# Mutations in a minibinder against a Micromonospora Tat pathway signal sequence domain protein

Target sequence: MGSALTALLVGVVLVGASPARAEPLPEIDPTVTATVWAHAPTTAEYRPSWGYTATNTDGGVLVRRTGTGAYTVVLEDAPARGGVAHVVAYDGGPVHCTIAGWYRSLVAPDLLIQVRCFAATGAPVDSRFVATFTNRRQIHQGRLAWFVTDQAAPAGLRTLPAGYGYDSTGGEIRYERLETGRYQFRMNPNPEPPGTAYFPLTHVTALGTTAVNCQISWPDHWQVRCANAAGTPVDARFAVTYGTRVDLLGHSAGPRFASGTLYGEDVRDGVISGDAYNSTLGDYGGARRTLLGTGRYQMTFRNTGASYGTAFVNAHAPHFDSQPIRGHCVLASWGRSGADTVVEVNCYAWRGVPANLNARISYTTWPYA

Starting binder sequence: MKKSYRIEAIFFDKKKFEKFADLFYKYTKKLYKKYKKKINYIQVEFGDNITVYIDFSDEKLHKKFLKIFEKILKKIT

Co-folded model of the target and the binder:
Amino acid sequence: MGSALTALLVGVVLVGASPARAEPLPEIDPTVTATVWAHAPTTAEYRPSWGYTATNTDGGVLVRRTGTGAYTVVLEDAPARGGVAHVVAYDGGPVHCTIAGWYRSLVAPDLLIQVRCFAATGAPVDSRFVATFTNRRQIHQGRLAWFVTDQAAPAGLRTLPAGYGYDSTGGEIRYERLETGRYQFRMNPNPEPPGTAYFPLTHVTALGTTAVNCQISWPDHWQVRCANAAGTPVDARFAVTYGTRVDLLGHSAGPRFASGTLYGEDVRDGVISGDAYNSTLGDYGGARRTLLGTGRYQMTFRNTGASYGTAFVNAHAPHFDSQPIRGHCVLASWGRSGADTVVEVNCYAWRGVPANLNARISYTTWPYA
Amino acid sequence: MKKSYRIEAIFFDKKKFEKFADLFYKYTKKLYKKYKKKINYIQVEFGDNITVYIDFSDEKLHKKFLKIFEKILKKIT
């Protein structure tokens, strides 16, 4: 049988440059929020365990394994426009996961979220993970912004195109590449400086099909740094969620939630994070770190205890701009401890060596109260 | 051994891609349900541009989908 490989390549059908503001977004975009605990890393297709996986729609959630370390999360009957997805590896050693993309399915009324996971070497590896999605555009209080960069190497200061982001203040999001693997984002109004920001939630996920790690270098300059599995700076696209007094999905009421900075380089036990918010305790609300061993931490969020809920973590780049990112953090577990929630985190330097790192950790009881 | 007849499209505008995806589902859902075994794969790649790949094992189905694809592009441009 002859190959038809070159028999019919329909040339590029270009949906090229669009007119500026060709179609405003006045049509109703339904809000889609989801949390997914993907617990069966070698199963070809399954529905994740009840309680830790939820959407705000009537649809279900399906996880498909499409290859080693490659997964499609399906949010059924939830065809969202805009929004961002995030992912973090769950309890499997020094695994790092990225989002390859998310889009409305071409063949079903679903949202597809494409996840890739990698070993410390950068090779694909099967892993458990937590994934989230939100395109929320209306909030009751606080601030929510989410965006995804549209170019890995923009020239100069670039205004984010329509459909790539949202800021609840109605402001404009811009970003620029300062050097290979280092970006500055600007929001108008600007995010508050550290110490006055009242503990913004900030999470970053690298986009791509390779083992790229992107981290906020908050609070110094509203910067993102990206590196490959060897720790070498590389250009990348990334997704960001920024929030004040909201959870990762943009809720300010209903669920209980908290976020806080893990000062993991400080080896003292019991340190209370000053950069924390707790929906029931307010600004500076009680987050306590417990060091379990090199690179192993618990973060306790007071008065957020619930049967389920969802945690998230990113390591963040060192405090000063001149320092490269030093590794990554993953979730190990989370759960109720009396009135509180304990989130356990493991952190690794490059090549998978346990290491004390700083991180941003968040937890929400959503969809539960 | 599989035959391969491919459609490729590049979108420079995320909002136009999203409109394309809605219309594509609307116009093709019956064809897809009937002939999905003759579709080798559907893939969307998110780089600086959004690239859609649809590959068919059947030339007639490929031509049908190409006409639908062109119809949608006219509507969103």

The target is a Tat pathway signal sequence domain protein from Micromonospora, possibly a single domain of it. The site includes a target strand spanning G101 to R104, the adjoining S105 to P109 loop, and loops bearing R81, G82, Q151, A152, A162 to Y164 and R237. The 77-residue binder meets this surface mainly through its first helix, its second strand and the loop that follows.

All structures and binding outcomes described here are computed predictions, and none is an experimental measurement. Each variant is built on, and compared with, the best design so far. Mutations always refer to the binder.

## I10L+Y25L

I10L+Y25L reduces predicted binding, and the starting design is retained. Y25, on the binder's first helix, lies across target L106, V107, A108 and P109. Leucine keeps the last three but loses L106, and the binder shifts, giving up the hydrogen bond from its D48 to the target A152 backbone. The first-strand change removes only a faint contact with target V12. A broad aromatic ring may cover this nonpolar loop better than leucine, although the two mutations are not separated.

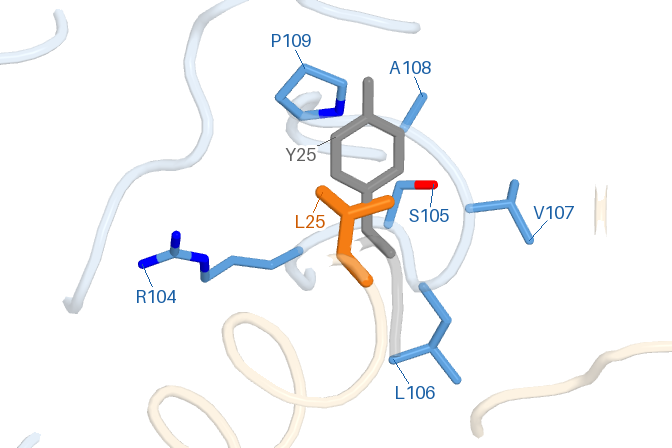
Y25L beside the target's R104 to P109 segment, with the old side chain in gray, the new one in orange and target residues in blue. The close-ups each come from a single predicted structure, whose polar contacts are dashed; the discussion ignores those that don't recur across predictions.

## R6V+E18Q+G47E

R6V+E18Q+G47E ranks far lower and yields no reliable bound model. In the starting design, first-strand R6 has no persistent target contact, helix residue E18 rests against target R81 and hydrogen bonds to the G82 backbone, and loop residue G47 bonds through its backbone to target R237. Removing a negative charge near an arginine could be costly, as could restricting a flexible glycine loop, but neither explanation is tested alone.

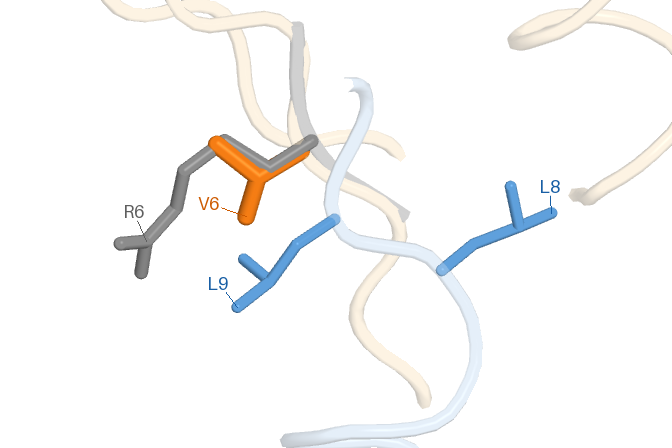
R6V near target L8 and L9, with the variant overlaid on the earlier design's pose.

## R6P+K15I+T77S

R6P+K15I+T77S improves predicted binding and becomes the best design so far. At position 15 in the first helix, isoleucine contacts target A162 and G163, as lysine did. These small residues offer no countercharge, so a compact hydrophobic side chain plausibly suits them better. P6 makes no lasting target contact, and terminal S77 only grazes target V15. The binder also repositions, bringing its I7 against target L9, and the gain belongs to the set as a whole.

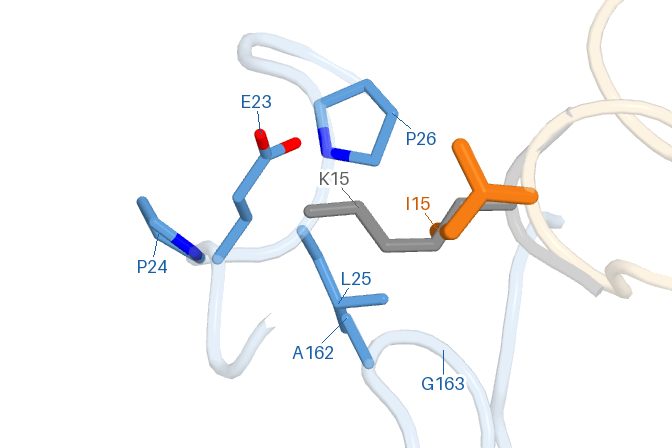
K15I with target A162, G163 and the E23 to P26 stretch.

## K14Q+I15Y

K14Q+I15Y brings a large predicted loss. At the start of the first helix, K14 lies against target G163 and Y164. Glutamine keeps Y164 and adds hydrogen bonds to it and to target R237, whereas Y15 trades isoleucine's snug contact with target A162 and G163 for glancing ones. In the altered pose, binder A21 leaves target R104, and binder F46 loses its backbone bond to R237 while reaching target A100 and Q114. Tyrosine may be too bulky here, and the added hydrogen bonds do not rescue the pair.

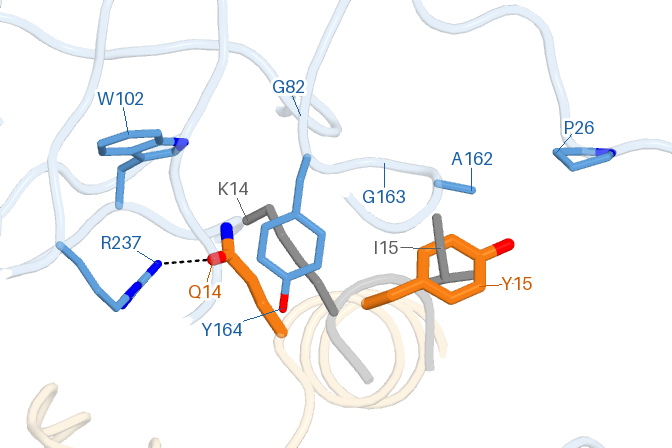
K14Q+I15Y among target A162, G163, Y164 and R237.

## I7K+T28P

I7K+T28P is computed to be strongly unfavorable, with no dependable placement of the binder. Beforehand, first-strand I7 contacts target L9, and T28 brushes target L106. Lysine is a poorer partner for leucine, but the proline may matter more: it lacks the backbone NH that helical hydrogen bonding needs and could distort the main binding helix.

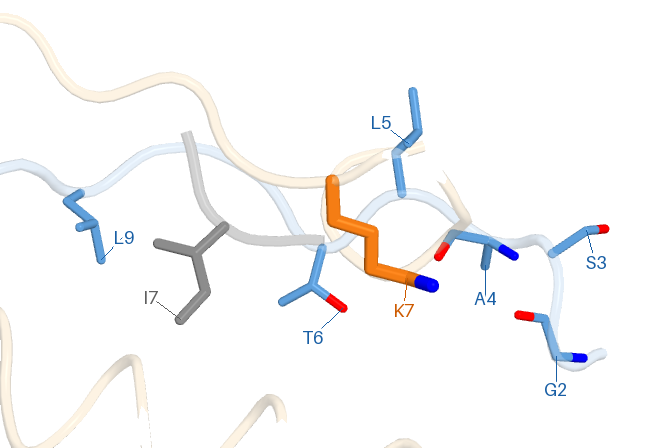
I7K near target L5, T6 and L9, with the variant superimposed on the earlier design's pose.

## A21H+Y32F

With A21H+Y32F, predicted binding falls sharply and the complex cannot be modelled with confidence. Both positions are on the first helix, where A21 sits against target R104 and Y32 against target V107. Phenylalanine removes only a hydroxyl, while histidine puts a ring where a methyl group fitted. Crowding at position 21 is therefore a reasonable, though unproven, explanation.

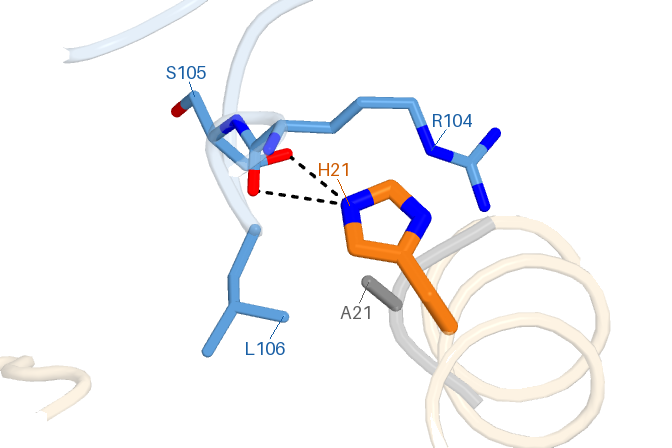
A21H next to target R104, S105 and L106.

## Y5G+F11M+D13H

Y5G+F11M+D13H ranks much lower. None of the original residues, in the first strand and the loop after it, holds a regular target contact. Afterward G5 still has none, M11 skims target A7 and L8, and H13 skims target Y164. The binder moves, and its I7 leaves target L9. These small differences hardly explain the loss; replacing two aromatic strand residues, one with glycine, may instead weaken the binder's fold.

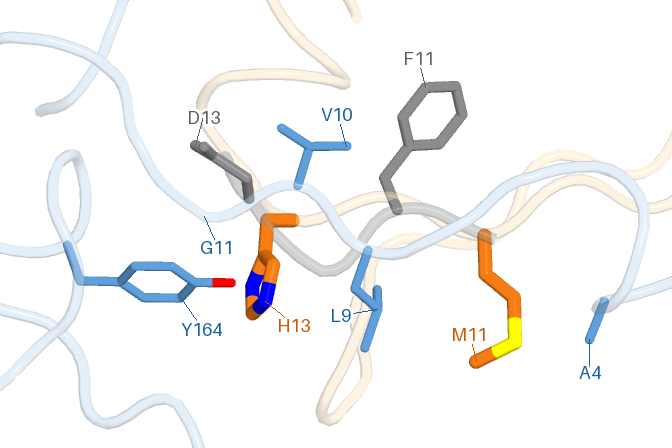
F11M and D13H near target L9, V10, G11 and Y164, with the old binder overlaid on the new pose.

## E8Q+K19E

E8Q+K19E gives a predicted gain and is carried forward as the best design so far. First-strand Q8 drops the faint contact that E8 had with target L9, and binder I7 also leaves L9 as the pose adjusts. On the first helix, position 19 only brushes target R81 both before and after. Swapping a positive charge for a negative one near this arginine could help electrostatically, but no new salt bridge appears, and the contacts alone do not account for the improvement.

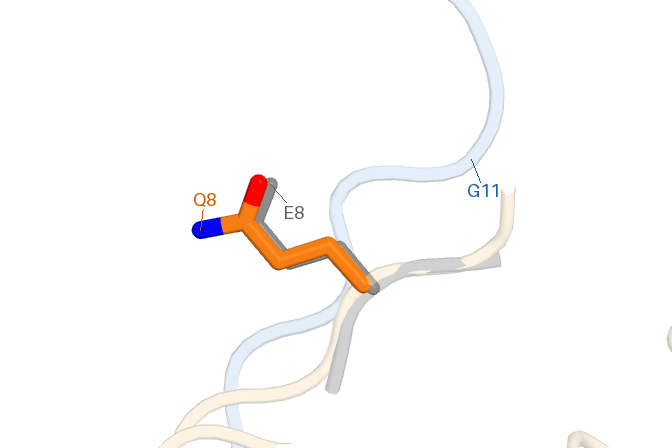
E8Q near target G11.

## K14P+D22E+I42L

Predicted binding is greatly reduced by K14P+D22E+I42L. D22, on the first helix, forms salt bridges with both target R81 and R104. The longer glutamate keeps the R81 bridge but merely rests against R104, suggesting that reach matters as well as charge. P14 retains target Y164 and loses G163, while second-strand L42 firms up weak contacts with target L106 and V107. The displaced binder gains some contacts but also loses those of I15 with target A162, G47 with target R237 and D48 with target Q151, so D22E cannot be singled out.

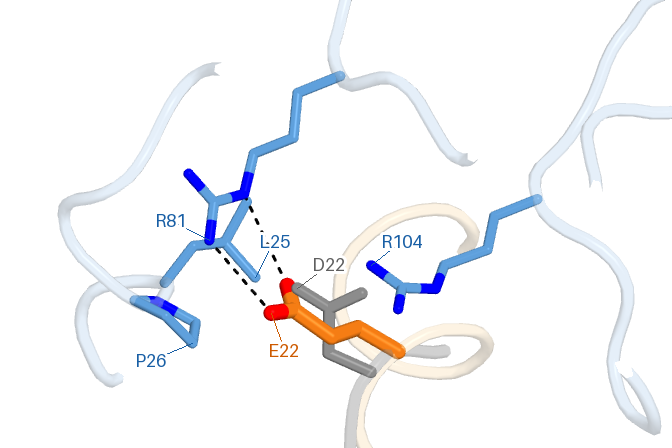
D22E with target R81 and R104.

## I7V+F12L+Y25D

I7V+F12L+Y25D produces a large predicted loss and no trustworthy pose. I7 has no persistent target contact by this stage, loop residue F12 lies on target G16, and Y25 covers the target's L106 to P109 loop. Aspartate puts a short, charged side chain at that nonpolar patch. This is a likely liability, though the smaller residues at 7 and 12 may contribute.

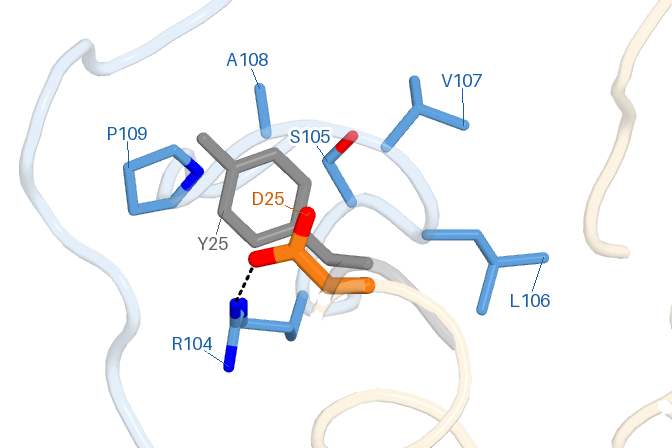
Y25D beside target L106, V107, A108 and P109.

## A9V+I15V

A9V+I15V leaves predicted binding essentially unchanged and is not carried forward. First-strand position 9 makes no stable target contact with either residue. V15 keeps target A162 but no longer reaches G163. Valine preserves isoleucine's branched, nonpolar character, which appears sufficient in this combination.

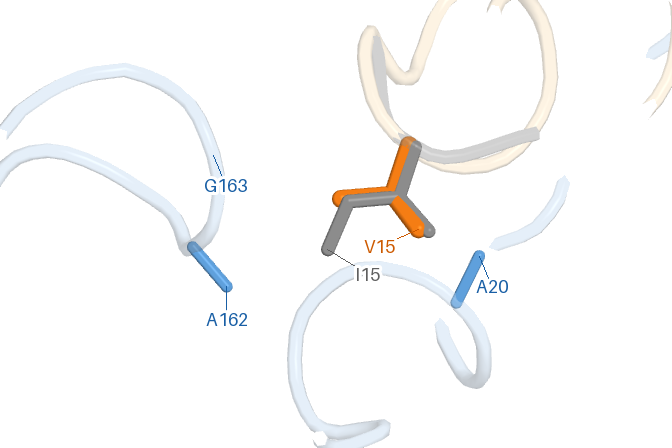
I15V beside target A162 and G163.

## A21Q+Y25Q

A21Q+Y25Q ranks far below the best design so far. Where A21 simply rested on target R104, Q21 hydrogen bonds to its side chain and backbone and also contacts target L106. Q25 bonds to the target backbone at S105 and A108, but of tyrosine's nonpolar contacts it keeps only L106. The pose changes, and binder F17 comes away from target Y103. The new hydrogen bonds apparently fail to repay the lost hydrophobic contact, perhaps because these polar groups must first shed water.

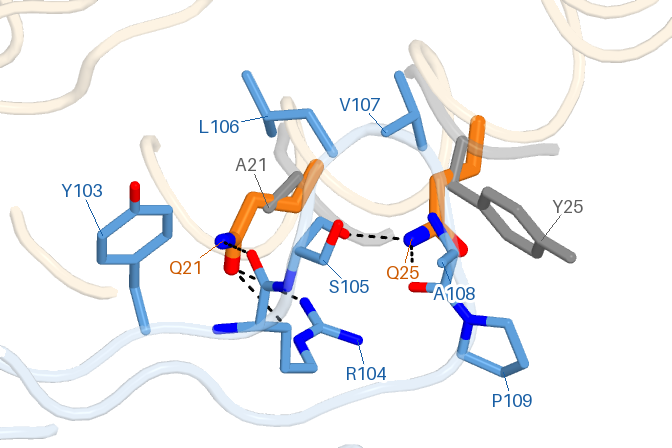
A21Q+Y25Q along target Y103 to P109.

## I7S+L73E

I7S+L73E is computed to be unfavorable. S7 picks up a marginal contact with target T6, and E73, on the second helix, loses leucine's light touch on target V15. The binder resettles with new hydrogen bonds to target Y164, but its K14 leaves target G163, I15 leaves target A162, and G47 loses its bond to target R237. Both mutations make hydrophobic positions polar, so they may act indirectly through the binder's own packing.

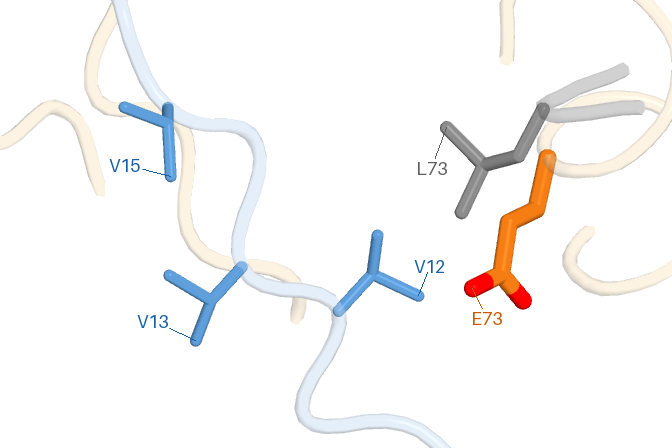
L73E near target V12, V13 and V15.

## P6A+Q8E+F11L

P6A+Q8E+F11L markedly reduces predicted binding. None of these first-strand positions holds a lasting target contact beforehand, and afterward only E8 grazes target V10. The binder shifts, and its F17 gains target L106. The contacts leave the loss unexplained, although the variant does alter two positions changed in the earlier gains and again removes F11.

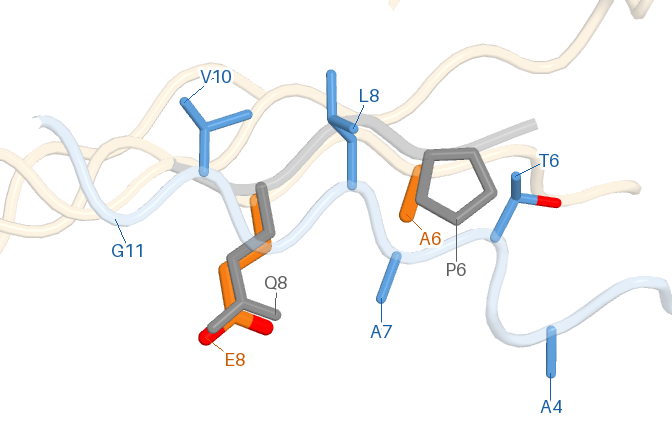
P6A and Q8E near target T6, A7, L8 and V10.

## E18D+G47L

E18D+G47L leads to a large predicted loss. D18 still contacts target R81 but lacks glutamate's hydrogen bond to the target G82 backbone, plausibly because it is one methylene shorter. L47 preserves the backbone bond to target R237, and binder K14 loses target G163. Both variants that change E18 also change G47, so the importance of glutamate's reach cannot be separated from that of glycine's flexibility.

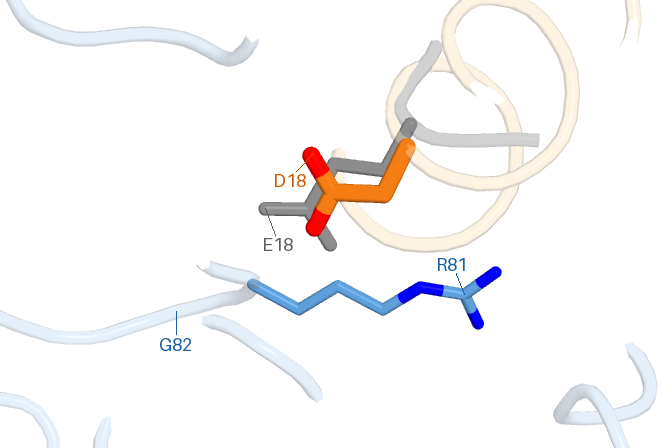
E18D with target R81 and G82.

## Final design

The best design overall carries R6P+E8Q+K15I+K19E+T77S. It ranks far higher than the start, and its interface is predicted with confidence.

Final binder sequence: MKKSYPIQAIFFDKIKFEEFADLFYKYTKKLYKKYKKKINYIQVEFGDNITVYIDFSDEKLHKKFLKIFEKILKKIS

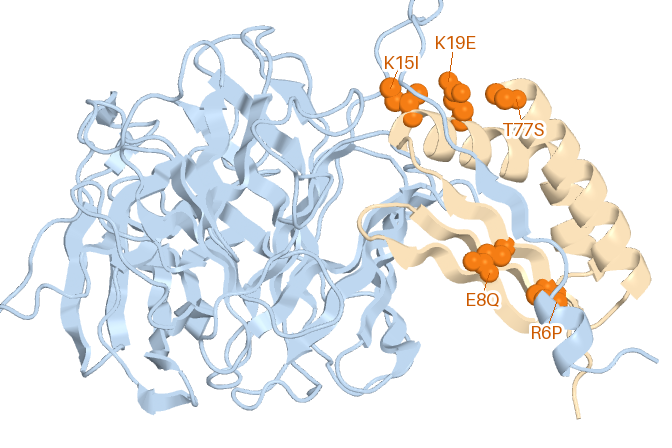
The final complex, with the target in pale blue, the binder in pale orange and side chains that differ from the start as orange spheres.

## What the predictions favor at this site

The predictions favor a helix that presents hydrophobic side chains to the target's L106 to P109 loop. Binder F20, F24, Y25 and Y32 cover this patch, and every variant replacing Y25 ranks lower. Binder F17, V44 and F46 gather on target Y103, with V44 also bonding through its backbone to target Q114.

Beside target R81 and R104, the favored arrangement is acidic and closely fitted: binder E18 reaches the target G82 backbone, D22 bridges both arginines, E19 lies nearby, and a small A21 leaves room for R104. Along target A162 to Y164, the models favor K14 followed by isoleucine or valine. At the binder's loop, G47 bonds to target R237, and D48 meets target Q151 and A152.

The models argue against bulk at positions 15 and 21, a smaller or more polar residue at 25, proline in the binding helix, and trading hydrophobic coverage for extra hydrogen bonds. They also counsel care with hydrophobic residues such as binder F11 and L73, which have little direct target contact but may support the fold. Because every variant combines mutations, each of these single-position preferences remains an inference.